# A nanobody against a RelE/ParE family toxin

The surface covered by this nanobody was largely helical, bordered by a strand and a short loop, with hydrophobic side chains lying among lysines and glutamates. It belonged to a RelE/ParE family toxin from a type II toxin-antitoxin system of Bacillales.

Target sequence: MYDIKFASKRVEKEMKSFSKDEIKMIEEAMNILSKNPRPANLDFGSVNRCTDVKRIKAKRLRVFYMIDDKNAVVQIGKIENRDSHCYGKDPRTWFQSRVC

Starting nanobody: EVQLLESGGGLVQPGGSLRLSCAASGRTFFIFSMGWFRQAPGKGREFVATISDEDPITYYGDSVKGRFTISRDNSKNTAYLQMNSLRAEDTAVYYCAASRHREPLKDPNGTDGYWGQGTQVTVSS

Co-folded model of the target and the binder:
Amino acid sequence: MYDIKFASKRVEKEMKSFSKDEIKMIEEAMNILSKNPRPANLDFGSVNRCTDVKRIKAKRLRVFYMIDDKNAVVQIGKIENRDSHCYGKDPRTWFQSRVC
Amino acid sequence: EVQLLESGGGLVQPGGSLRLSCAASGRTFFIFSMGWFRQAPGKGREFVATISDEDPITYYGDSVKGRFTISRDNSKNTAYLQMNSLRAEDTAVYYCAASRHREPLKDPNGTDGYWGQGTQVTVSS
Repeated sequence: MYDIKFASKRVEKEMKSFSKDEIKMIEEAMNILSKNPRPANLDFGSVNRCTDVKRIKAKRLRVFYMIDDKNAVVQIGKIENRDSHCYGKDPRTWFQSRVC
Repeated sequence: EVQLLESGGGLVQPGGSLRLSCAASGRTFFIFSMGWFRQAPGKGREFVATISDEDPITYYGDSVKGRFTISRDNSKNTAYLQMNSLRAEDTAVYYCAASRHREPLKDPNGTDGYWGQGTQVTVSS
């Protein structure tokens, strides 16, 4: 199983803005990723032009993360509403380690 | 979903101490305010204590203020209730609660609330 971590204090603070239903969706997604960080469902894929960063859809939310297979860790870098504007979306700012 | 499990209850003499624990499942404990309630036989649930999610702000019921201390450890996904100078009137089932509300957990019927199954505390000579 993979250990699920939040990549920054910024995303931890952002977690506090989600509703009860959204937290439920995020917890369910984290349980799935803990068992299989590359699920066959949830519209799993890589971010365009940044293939180190993976994404899934959890109902109306998108979850962006990196997989560290060597240490069995998934680092969640960003969670956002699927309907939100993608303006200012740069995956390199979501993680402490160098990506892309 | 988030599940809460209380432990640490038991039988204690008046003037004694107990520490209750409330372990939360999942990975989002850090976003919740935590609280303790109690219910004595034949009575409704009474607010005991609450602790906020950040810069911890605590509130206590008048009957326990100065004797009980609520705390939390986000690294262990656990809230605690240290109960000192216990009295017979502290005998009750103690329930842990978690909520996203900024307000203290004073209403057991509030929205976004999660509840444990309770742990018995009995103060008797």

All structures and outcomes here were computed predictions, not laboratory measurements. Numbering is sequential along each chain and follows no antibody scheme.

Initially, the nanobody's CDR1 loop lay against the hydrophobic side chains, CDR2 paired with target K16, and CDR3 reached the stretch from target K16 to K20. Each variant was compared with the parent sequence, meaning the best design up to that point.

## F to I at position 30

Isoleucine at this CDR1 position ranked far worse than the parent sequence. The phenylalanine had rested against target F6, E12 and M15, and the variant could not be placed with confidence. A shorter, branched side chain probably could not span that patch.

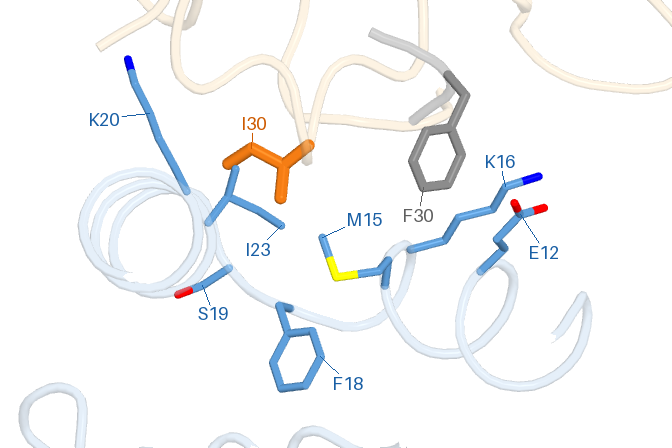
F to I at position 30, overlaid on the parent pose, with the old side chain gray, the new one orange and target residues, including E12, M15 and K16, blue. The close-ups each come from a single predicted structure, whose polar contacts are dashed; the text follows the consensus of the predictions, so the two can differ.

## R to K at position 27

With lysine here, predicted binding was much weaker. The CDR1 arginine had lain against target I4 and M30 and hydrogen-bonded to N31 and S34, while its backbone bonded to target E27. No reliable pose emerged although the charge was conserved, suggesting that arginine's reach and branched donor group mattered.

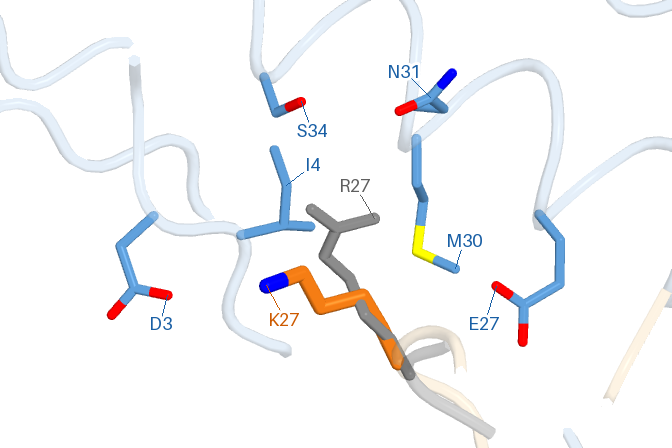
R to K at position 27, with target I4, E27, M30, N31 and S34.

## I to L at position 31

The leucine variant scored below the parent sequence. In CDR1, isoleucine had fitted against target M15, K16 and I23, whereas its isomer left the pose uncertain. Shape therefore seemed to count as well as hydrophobicity.

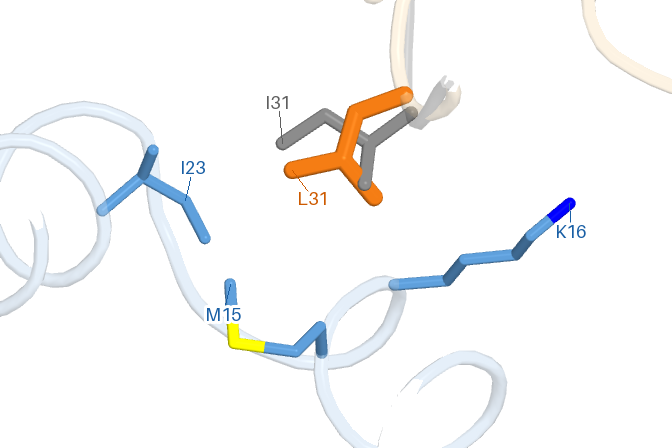
I to L at position 31, beside target M15, K16 and I23.

## I to V at position 31

Valine made the modelled interface deteriorate sharply, and no dependable pose was found. It retained isoleucine's branching but lacked one carbon, which may have been needed to fill the space beside target M15, K16 and I23.

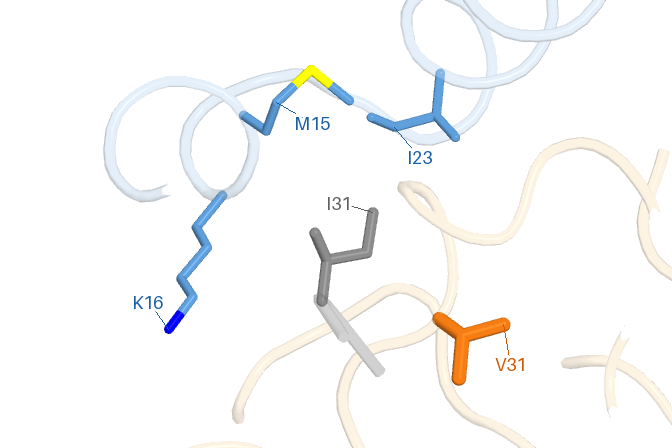
I to V at position 31, superimposed on the parent pose near target M15, K16 and I23.

## E to Y at position 54

This CDR2 replacement ranked far worse. Glutamate had formed a salt bridge with target K16, which neutral tyrosine could not reproduce. With the variant's placement unresolved, lost charge and added bulk were both plausible causes.

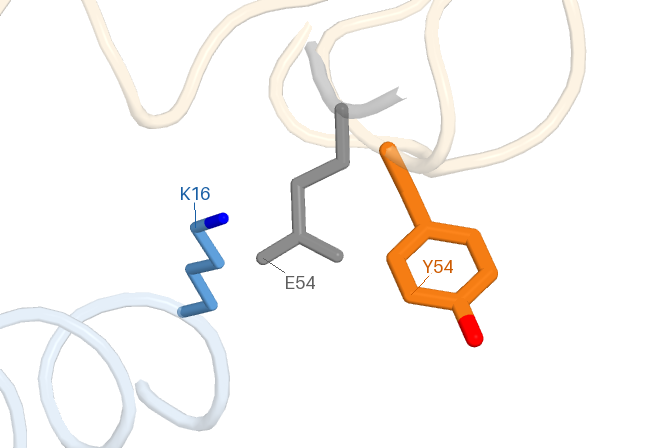
E to Y at position 54, overlaid on the parent pose with target K16.

## I to F at position 31

Phenylalanine scored far below the parent isoleucine and gave no trustworthy pose. Its rigid ring may have been too broad for the site formed by target M15, K16 and I23, again pointing to a requirement for shape.

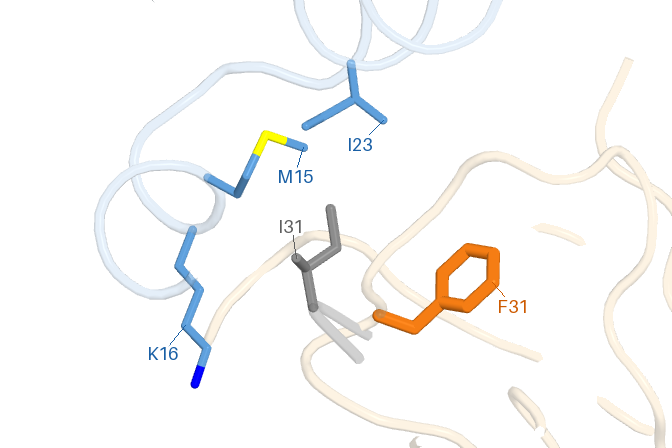
I to F at position 31, set on the parent pose beside target M15, K16 and I23.

## D to E at position 112

Predicted binding was essentially unchanged with glutamate, and the parent sequence was retained. Both acids merely grazed target K20 from CDR3, so the extra methylene brought no evident gain.

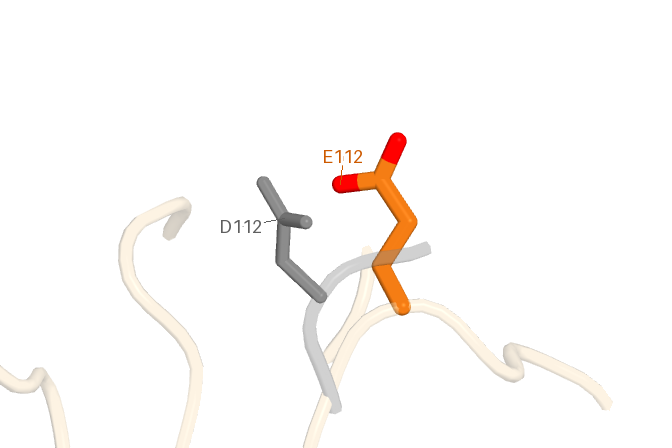
D to E at position 112, with the parent overlaid on the variant's pose and no target residue near enough to draw.

## D to Q at position 53

Glutamine ranked worse than the parent aspartate. That CDR2 residue had made a salt bridge to target K16, and the variant had no well-defined pose. A neutral amide was presumably a poorer partner for the lysine.

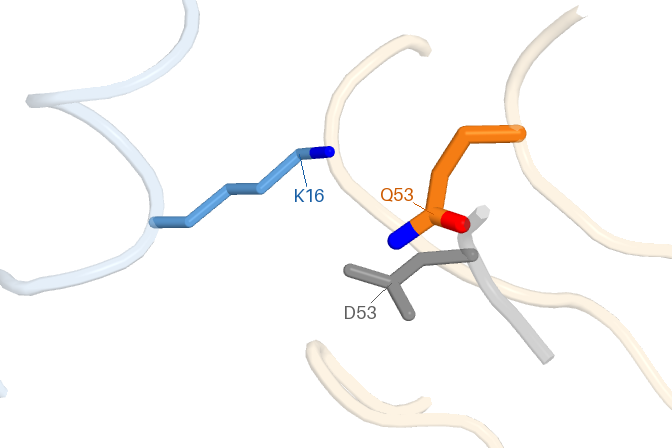
D to Q at position 53, with target K16.

## F to Y at position 30

The modelled interface deteriorated greatly with tyrosine. Phenylalanine's packing against target F6, E12 and M15 gave way to an uncertain arrangement. The added hydroxyl may have been crowded, or costly to bury without a partner.

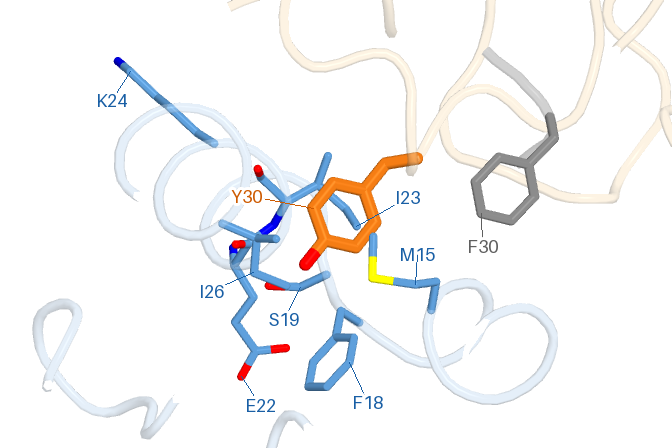
Overlay of F to Y at position 30 on the parent pose, with target M15, F18, S19 and I23 among the residues drawn.

## F to D at position 30

Aspartate made predicted binding far weaker, and the complex could not be modelled confidently. The replacement removed the ring that had met target F6 and M15, and its charge may also have been repelled by target E12.

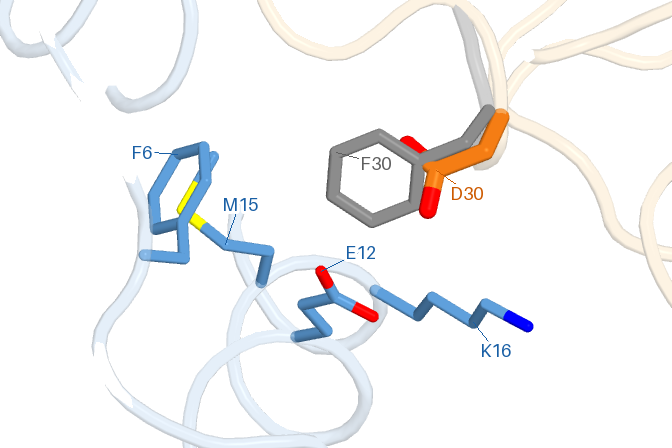
F to D at position 30, superimposed on the parent pose with target F6, E12, M15 and K16.

## R to N at position 100

The asparagine variant scored far below the parent sequence. From CDR3, arginine had leaned on target K16 and hydrogen-bonded to the backbone of K16 and F18. Asparagine was probably too short to do the same, although no reliable pose was available to show it.

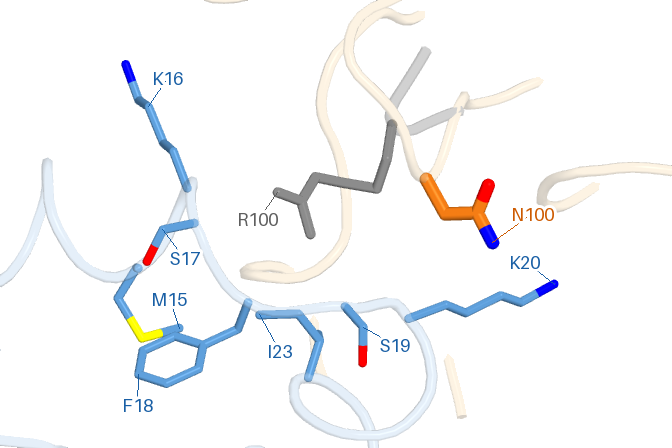
R to N at position 100, overlaid on the parent pose beside target M15 through K20 and I23.

## G to R at position 26

Arginine in place of this CDR1 glycine ranked much worse and left the pose in doubt. Glycine had only brushed target E27, so lost contacts did not explain the result. The loop may have needed its small size or backbone freedom.

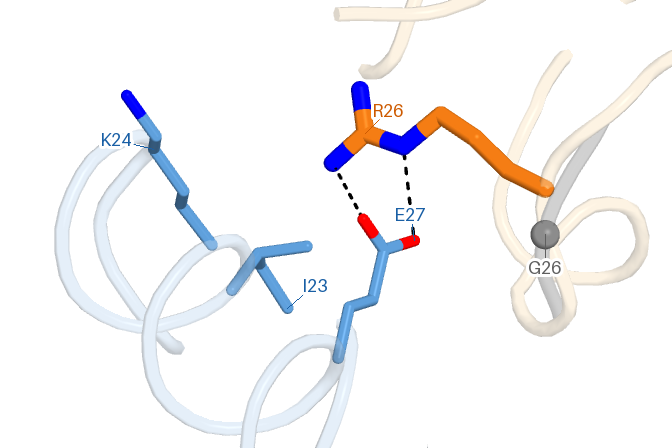
G to R at position 26, with target I23, K24 and E27.

## G to Q at position 113

The glutamine variant ranked about level with the parent sequence and was not carried forward. Glycine had made marginal contact with target K20 from CDR3, while glutamine made no consistent contact, so little appeared to be at stake.

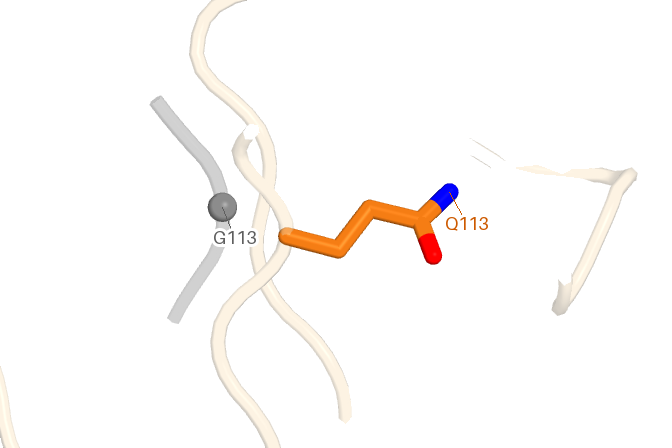
G to Q at position 113, with no target residue close enough to show.

## S to D at position 99

With aspartate the modelled interface improved, and this variant became the parent sequence. Neither residue at this CDR3 position touched the target steadily, but the backbone of binder G113 gained a hydrogen bond to target K20. The effect was probably indirect, through loop conformation or attraction to a lysine-rich surface.

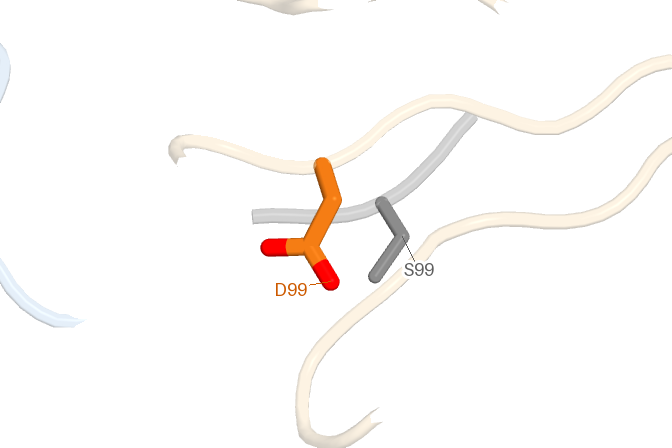
S to D at position 99, with no target residue within drawing range.

## I to W at position 31

Tryptophan scored far below the new parent sequence and yielded no convincing pose. Its large indole probably overfilled the space that isoleucine had occupied against target M15, K16 and I23.

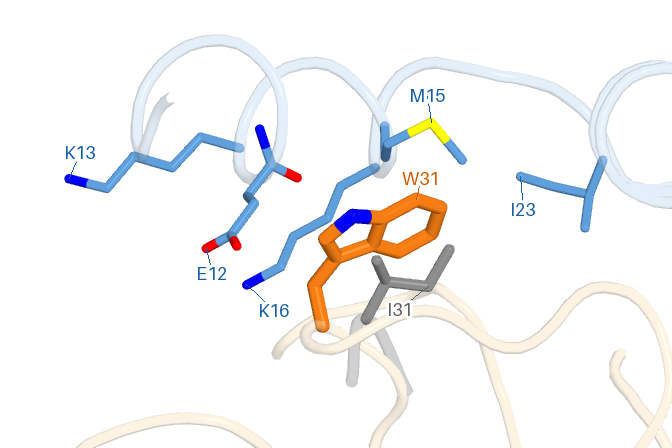
I to W at position 31, set on the parent pose with target E12, K13, M15, K16 and I23.

## T to L at position 28

Predicted binding was stronger with leucine, which joined D99 in the parent sequence. In CDR1, threonine had touched target I23 and E27, hydrogen-bonding to E27 through both side chain and backbone. Leucine kept the packing and the backbone bond, and also reached target F6, M15 and M30. This wider hydrophobic contact apparently outweighed the loss of both the side-chain bond and the contact between binder I31 and target I23.

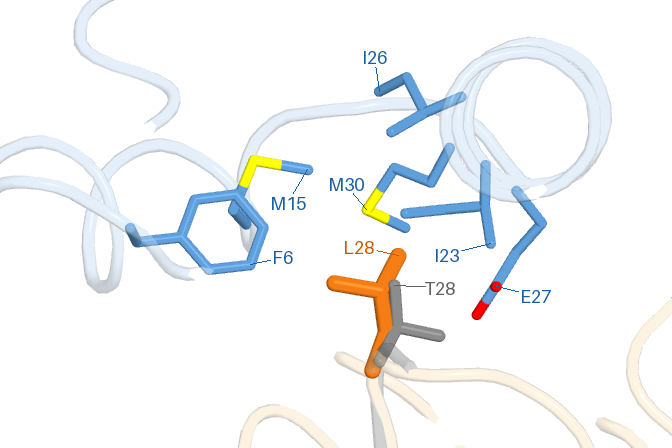
T to L at position 28, among target F6, M15, I23, I26, E27 and M30.

## H to M at position 101

Methionine at this CDR3 position ranked far worse. Neither it nor histidine engaged the target consistently, and binder I31 even regained its contact with target I23. The contacts thus left the decline unexplained.

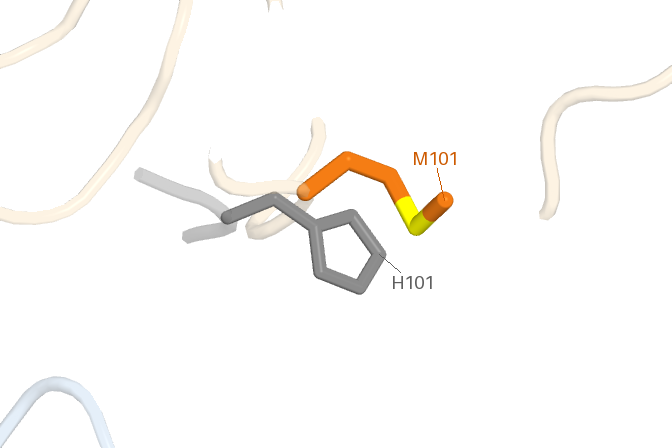
H to M at position 101, with no target residue near enough to appear.

## R to V at position 27

The modelled interface deteriorated severely with valine, and the nanobody's placement became uncertain. Valine lacked side-chain donors for target N31 and S34, and probably the length to cover I4 and M30. Together with the lysine result, this suggested a need for arginine itself.

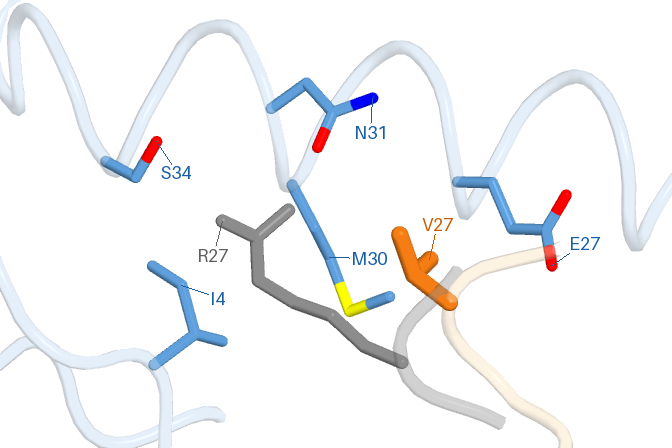
R to V at position 27, beside target I4, E27, M30, N31 and S34.

## The resulting design

The best design carried S to D at position 99 and T to L at position 28. It ranked far better than the starting nanobody, and its interface was predicted with moderate confidence.

Final sequence: EVQLLESGGGLVQPGGSLRLSCAASGRLFFIFSMGWFRQAPGKGREFVATISDEDPITYYGDSVKGRFTISRDNSKNTAYLQMNSLRAEDTAVYYCAADRHREPLKDPNGTDGYWGQGTQVTVSS

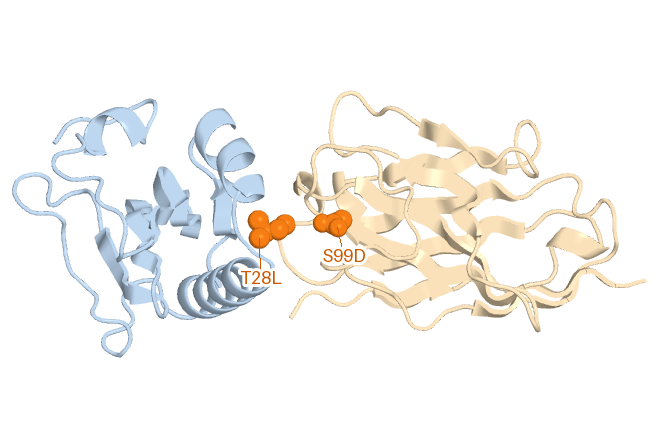
The final complex, with the target pale blue, the binder pale orange and the replaced side chains as orange spheres.

## What the target asked of a binder

The predictions favored a closely fitted hydrophobic center in CDR1. In the final model, binder L28 covered target F6, M15, I23 and M30, binder F30 met target F6 and E12, and binder I31 met target M15 and K16. Leucine was preferred to threonine at position 28, while phenylalanine at 30 and isoleucine at 31 outranked every alternative tried.

Around that center, they favored long hydrogen-bond donors: binder R27 for target N31 and S34, and binder R100 for the backbone of target F18. Acids were preferred at binder positions 53, 54 and 99, although of these only D53 bridged to target K16 in the final model. Binder residues 112 to 114 gathered around target K20, and positions 112 and 113 each tolerated the one replacement tested, before D99 was introduced.

By these predictions, the changes to avoid were reshaping F30 or I31, replacing R27 or R100, exchanging the CDR2 acids for neutral residues, and introducing arginine at 26 or methionine at 101. Neither chemical similarity nor a lack of direct contact made a replacement safe.